Client: The target is UDP-2,4-diacetamido-2,4,6-trideoxy-beta-L-altropyranose hydrolase from Arcobacteraceae, possibly just one domain.

Target sequence: MKKILFRCDSSSTIGLGHVKRCLVLAKRLEEQNKDLHIAFSTLDLKGNINQEILKNGFVIYFLKDTNVNFLNDILKKQGIDFLIIDSYDIDDVFEKNIK

Starting nanobody, numbered sequentially: EVQLVESGGGLVQAGGSLGLSCSASGLTGPAIRMGWYRQAPGKQREFVARITLSGSTIYADTVKGRFTISRDNAKNTVYLQMNSLKPEDTAVYYCSSLVSPDDEYWGQGTLVTVSS

Predicted structure:
């Protein structure tokens, strides 16, 4: 079983697009392969749509801040196989194979 | 404390129908995902169906078109309507409920036997 973590944020400042794109991809991946374990890692920012992530059936590992150590701890502890990042500073989704 | 209780299992002839239900009590929040898995004797547990809090559903290919998952959020209950049953559907059916990353719960299972 492959474990996928989406790293994306939403807020009144950042907007909602990163999370909405990640949700579209997450739902499509889940439809194509029922053996995937898919989760999200987000900051809890003002004006976010994190409830949309939860309503669509994906758990959230909340981050305290952007310190890379918090994300790395999740990656190792949960045994994440693929990290997918959609951030404000990147026009496209960035994928990294952790293993 | 959380309890998931399956009901509705039993013996049914091939081609028949059976409805399962699973009632969840003691949950610490709304279940973001509820689902059904099954395990036949000597086999690994396999995915059957799941439904999200928003009502989105996914089915295993082997049951698509024959089984329907639904949920009642007010009762914290998930249902599985099984139609056109085959002997291959014989298994113990388990319900699951996911609330948060560390809060996934399982029932004890209900036996479904489909005779030819």
């Amino acid at each position: 079983m492959k474990k996928i973590l989406f790293r994306c944020d939403s807020s009144s400042t950042i907007g909602l697009g990163h999370v909405k794109r990640c949700l579209v991809l997450a739902k499509r991946l889940e439809e194509q392969n029922k053996d995937l374990h898919i989760a999200f890692s987000t900051l809890d920012l003002k004006g976010n749509i994190n409830q949309e992530i939860l309503k669509n059936g994906f758990v959230i590992y909340f981050l305290k801040d952007t310190n890379v150590n918090f994300l790395n701890d999740i990656l190792k502890k949960q045994g994440i196989d693929f990290l997918i990042i959609d951030s404000y500073d990147i026009d496209d989704v960035f994928e990294k194979n952790i293993k | 404390e959380v309890q998931l209780v399956e009901s509705g299992g039993g013996l049914v002839q091939a081609g028949g129908s059976l409805g399962l239900s699973c009632s969840a009590s003691g949950l610490t929040g709304p279940a973001i995902r509820m689902g059904w898995y099954r395990q036949a004797p000597g086999k690994q547990r396999e995915f059957v169906a799941r439904i999200t809090l928003s009502g989105s559903t996914i089915y295993a290919d082997t049951v698509k078109g024959r089984f329907t998952i639904s949920r009642d959020n007010a009762k914290n209950t998930v249902y599985l309507q099984m139609n056109s049953l085959k002997p291959e559907d014989t298994a113990v059916y388990y319900c699951s409920s996911l609330v948060s990353p560390d809060d996934e719960y399982w029932g004890q299972g209900t036996l479904v036997t489909v005779s030819s």

Consultant: All structures and binding effects here are predictions from modelled interfaces, not measurements.

Client: The first design changes the binder's Thr57 to Asn and Ile58 to Tyr, in CDR2. Thr57 grazes the target's Glu31, while Ile58 rests against its Glu30, Glu31 and Lys34. Would this hurt the binder's grip?

Consultant: Yes, predicted binding weakens, and no reliable pose emerges. Tyrosine may be too bulky there, though either mutation could be responsible. The starting design remains the parent.

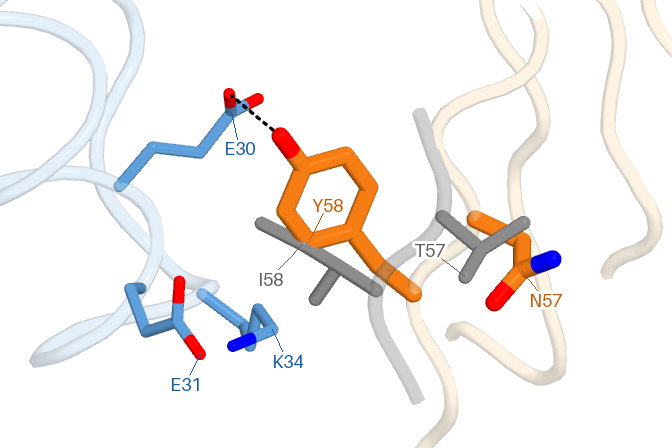
Ile58 to Tyr and Thr57 to Asn, with old side chains gray, new ones orange, and target Glu30, Glu31 and Lys34 blue. In every panel, a dashed line is a polar contact in that particular model; a bond that most other predictions lack is treated as absent in the text.

Client: Next come Arg33 to Tyr and Leu98 to Glu. Arg33, in CDR1, hydrogen-bonds to the target's Gly57 backbone; Leu98, in CDR3, contacts its Val59. True or false: this binds less well than the parent.

Consultant: True, predicted binding is far weaker, with no trustworthy pose. Tyrosine may miss arginine's hydrogen bond, and glutamate would put a charge against nonpolar valine. Both are dropped.

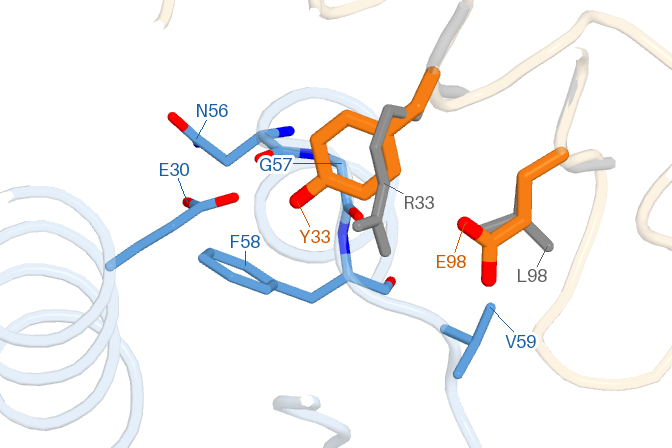
Arg33 to Tyr and Leu98 to Glu, overlaid on the parent's pose near target Gly57 and Val59.

Client: Ile58 lies against the target's Glu30, Glu31 and Lys34, and Tyr59 brushes that lysine. If Ile58 to Leu and Tyr59 to Trp were the only differences, would binding stay the same?

Consultant: No, it is predicted to increase, making this the parent. Both new residues keep the old partners, so the contacts don't explain the gain. Leucine may fit the carbon stretches of those charged side chains better, but its effect isn't isolated.

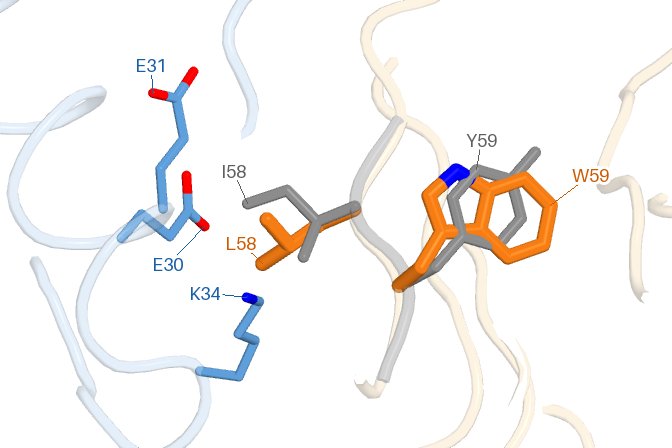
Ile58 to Leu and Tyr59 to Trp beside target Glu30, Glu31 and Lys34.

Client: Ser54 nestles against the target's Lys55, hydrogen-bonding to its backbone through both its own backbone and its side chain. Leu98 touches target Val59. Do Ser54 to Pro and Leu98 to Pro weaken or strengthen the grip?

Consultant: They weaken it greatly in the prediction, leaving the pose uncertain. Proline cannot donate a backbone hydrogen bond and could distort either loop. The parent stands.

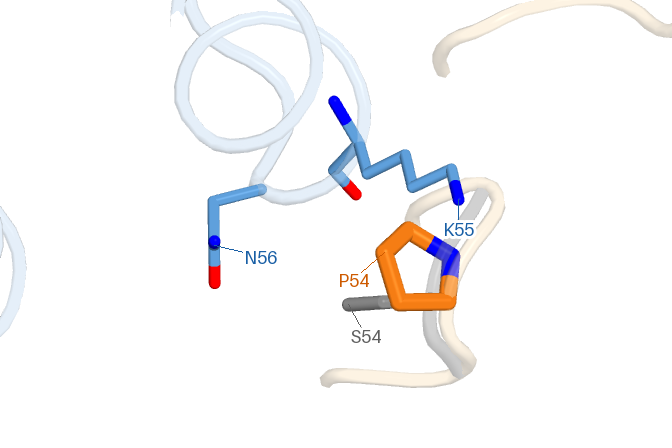
Ser54 to Pro, overlaid on the parent's pose near target Lys55 and Asn56.

Client: Now take Ser54 to Thr, at that Lys55 contact, with Pro101 to Asn. Pro101 leans on the target's Val59 and Tyr61. Describe how this binds compared with the parent.

Consultant: It is expected to bind about equally, so the parent stays. Thr54 keeps the backbone bond and packing with Lys55, but Asn101 finds no lasting partner. Elsewhere, Arg33 gains packing and a hydrogen bond with target Gly57, and Ser100 meets target Leu54, perhaps offsetting the losses.

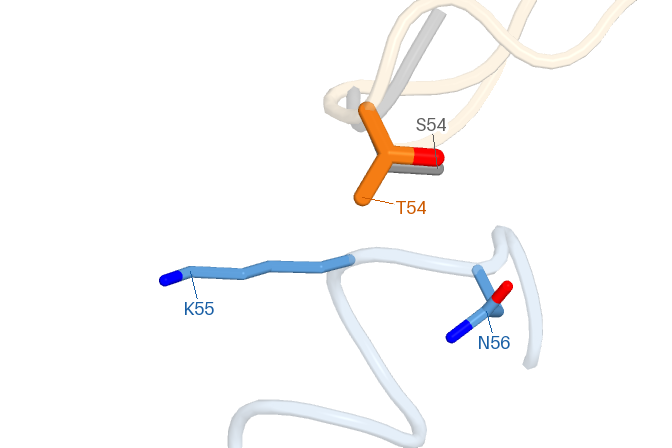
Ser54 to Thr beside target Lys55 and Asn56.

Client: Would Leu58 to Ser with Leu98 to Met hurt the grip? These leucines cover the target's Glu30, Glu31 and Lys34, and its Val59, respectively.

Consultant: Yes, predicted binding falls sharply, no pose is dependable, and neither mutation is kept. Serine may be too small to cover that helical patch, although the more flexible methionine could contribute.

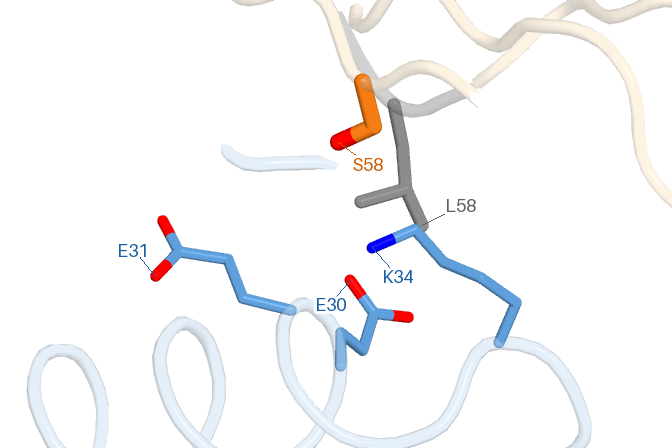
Leu58 to Ser beside target Glu30, Glu31 and Lys34.

Client: Thr52 sits against the target's Asn56 and Gly57. True or false: with Thr52 to Leu, the binder no longer matches the parent.

Consultant: True, it is predicted to bind far less well, without a convincing pose. Leucine reaches farther than threonine and probably crowds this close approach to the target's backbone. Thr52 stays.

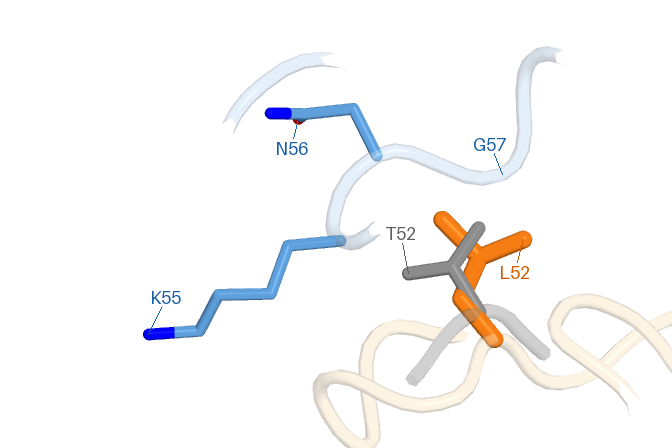
Thr52 to Leu beside target Lys55, Asn56 and Gly57.

Client: If Ser54 to Tyr were the only difference, replacing the serine bonded to target Lys55, would binding stay the same?

Consultant: No, computed binding drops steeply and the pose is unresolved. The ring probably cannot fit while the two backbones stay paired. The parent is unchanged.

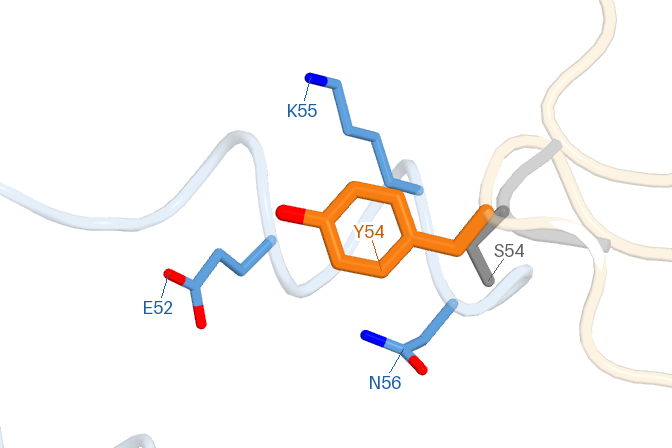
Ser54 to Tyr near target Glu52, Lys55 and Asn56.

Client: Does Ser54 to Gly, at the same Lys55 contact, weaken or strengthen the grip?

Consultant: Neither; predicted binding is essentially unchanged, and serine stays. Gly54 retains the backbone bond, although the side-chain bond disappears and both it and Leu53 lose their packing against Lys55. This suggests the backbone pairing matters more than the hydroxyl.

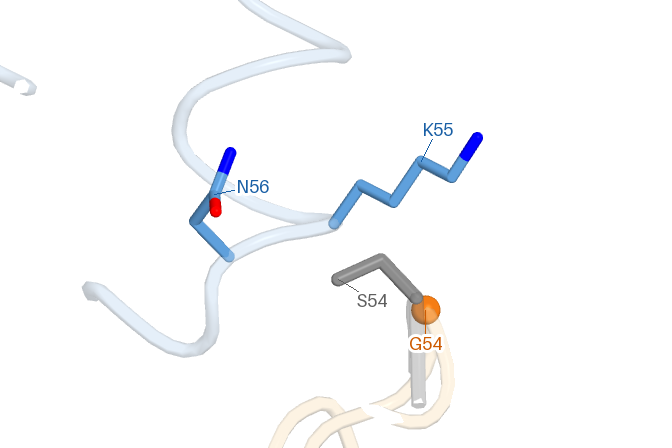
Ser54 to Gly beside target Lys55 and Asn56.

Client: Describe how Thr52 to Val, at the contact with target Asn56 and Gly57, compares with the parent.

Consultant: It is predicted to bind more tightly and becomes the parent. Val52 keeps both partners; Arg33 gains a hydrogen bond to the target's Gly57 backbone, while Ser54 loses its side-chain bond to Lys55. Valine swaps threonine's hydroxyl for a methyl, probably offering better nonpolar packing without leucine's extra length.

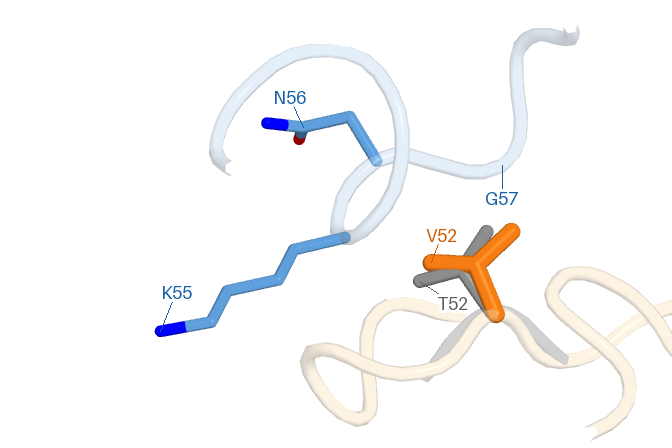
Thr52 to Val beside target Lys55, Asn56 and Gly57.

Client: Would Leu58 to Phe with Asp102 to Tyr hurt the grip? Leu58 contacts target Glu30, Glu31 and Lys34; Asp102 only skims target Gln78.

Consultant: Yes, the predicted loss is large, with no credible pose, so both are discarded. Like the earlier tyrosine, phenylalanine may overfill position 58, but each ring comes with a second mutation.

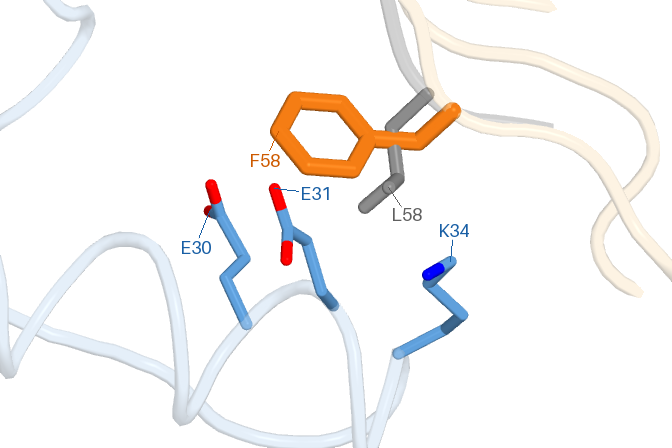
Leu58 to Phe beside target Glu30, Glu31 and Lys34.

Client: Pro30 has no consistent target contact, and Ser100 lightly touches target Val59. True or false: Pro30 to Thr with Ser100 to Gly binds less well than the parent.

Consultant: False; predicted binding improves, and this becomes the parent. Thr30 still has no regular partner and Gly100 only grazes Val59, so contacts offer no explanation. Either mutation might let its loop settle more comfortably.

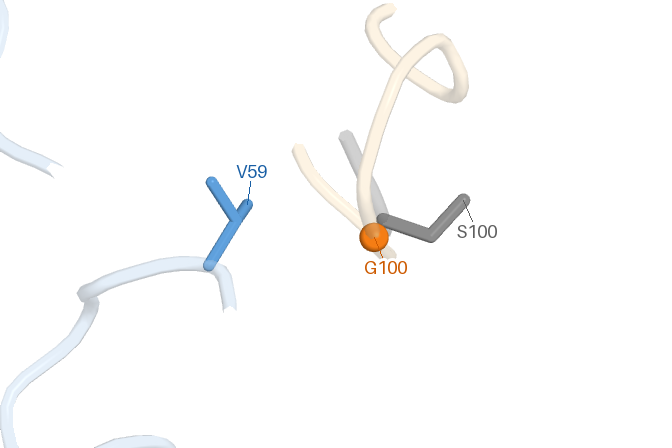
Ser100 to Gly near target Val59.

Client: Ser54 now has packing and a backbone bond with target Lys55. If Ser54 to Asn were the only difference, would binding stay the same?

Consultant: Yes, approximately, in the prediction, so serine remains. Asn54 preserves those interactions and adds a hydrogen bond to target Asn56. That bond may merely replace one with water.

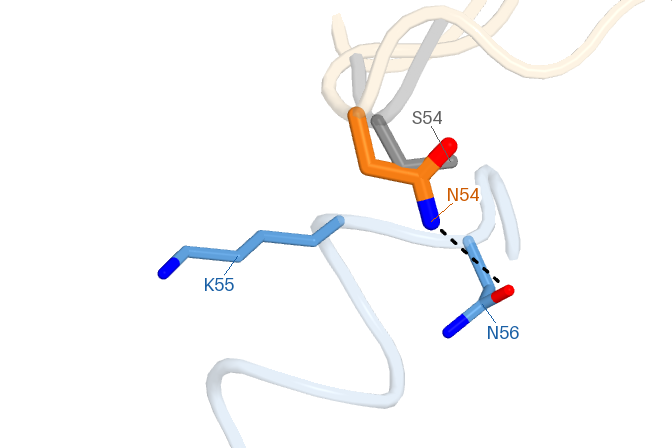
Ser54 to Asn beside target Lys55 and Asn56.

Client: Arg50 forms a salt bridge with target Glu30. Leu53 packs against target Lys55, and their backbones hydrogen-bond. Do Arg50 to Tyr and Leu53 to Glu weaken or strengthen the grip?

Consultant: They are predicted to weaken it severely, and the pose is unclear. Tyrosine cannot supply the salt bridge, and glutamate may pack poorly despite the nearby lysine's opposite charge. Their effects can't be separated, and neither is kept.

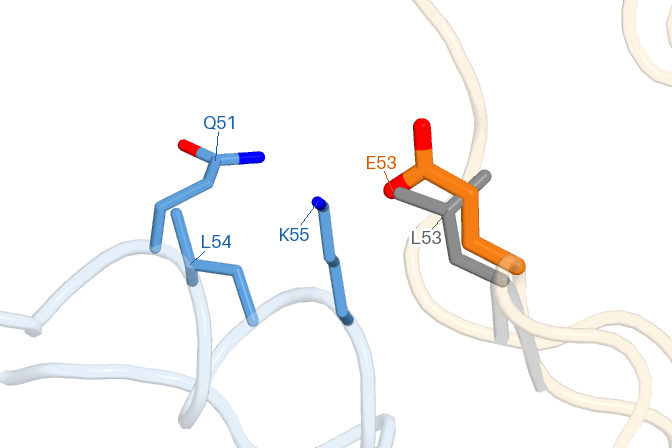
Leu53 to Glu, overlaid on the parent's pose near target Gln51, Leu54 and Lys55.

Client: Ala31 makes no stable target contact, and Trp59 just brushes target Lys34. Describe how Ala31 to Pro with Trp59 to Tyr compares with the parent.

Consultant: Predicted binding is about the same, and the parent stays. Pro31 also lacks a steady partner, and Tyr59 still skims Lys34. This hints that Leu58 matters more than Trp59 in the earlier gain, though Pro31 clouds the comparison.

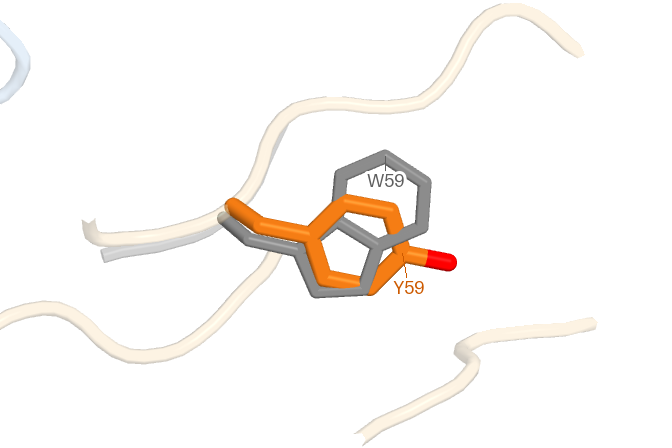
Trp59 to Tyr, with no target residue close enough to draw.

Client: Would Leu53 to Phe hurt the grip, given leucine's packing and backbone bond with target Lys55?

Consultant: Yes, predicted binding is much weaker, so leucine stays. Phe53 still lies against Lys55, but the backbone bond is gone. The ring probably pushes the loop out of alignment.

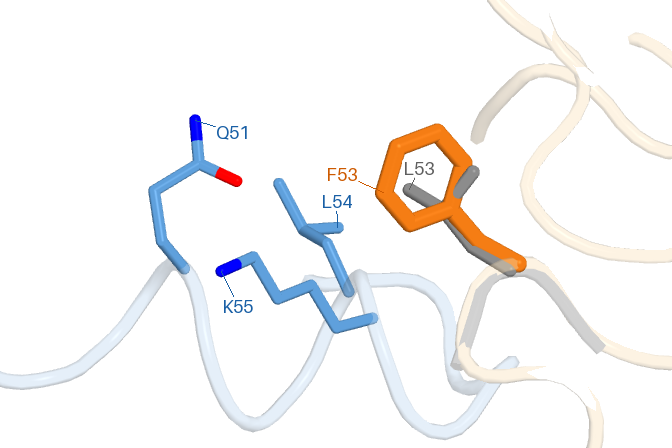
Leu53 to Phe beside target Gln51, Leu54 and Lys55.

Client: Which design is best overall?

Consultant: The one carrying Pro30 to Thr, Thr52 to Val, Ile58 to Leu, Tyr59 to Trp and Ser100 to Gly. It is predicted to bind far better than the start, with a confidently modelled interface.

Its sequence is: EVQLVESGGGLVQAGGSLGLSCSASGLTGTAIRMGWYRQAPGKQREFVARIVLSGSTLWADTVKGRFTISRDNAKNTVYLQMNSLKPEDTAVYYCSSLVGPDDEYWGQGTLVTVSS

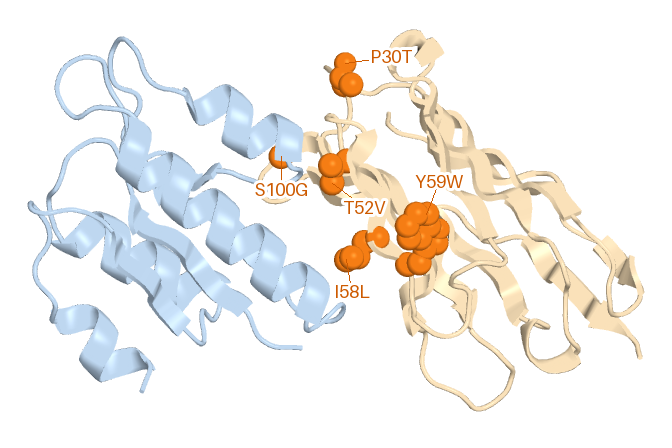
The final complex, with the target pale blue, the binder pale orange and mutated side chains as orange spheres.

Client: What does this target want from a binder?

Consultant: The predictions favor compact side chains in CDR2: Val52 against the target's Asn56 and Gly57, and Leu53 with a small residue at 54, both pairing their backbones with target Lys55. Ser, Gly, Thr and Asn all appear acceptable at 54.

On the target's helix, they favor Leu58 across Glu30, Glu31 and Lys34. The modelled interface also retains salt bridges from Arg50 to target Glu30 and from Asp61 to target Lys34, which Phe47 contacts too.

Around target Val59, it uses the binder's nonpolar Ile32, Leu98 and Pro101, with Arg33 bonding to the nearby Gly57 backbone. Ile32, Phe47 and Asp61 go untested, and Pro101 may be replaceable.

The predictions argue most clearly against extra bulk: Leu at 52, Phe at 53 and Tyr at 54. Paired mutations also suggest avoiding rings or serine at 58, proline at 54, glutamate at 53, and replacements for Arg33, Arg50 or Leu98.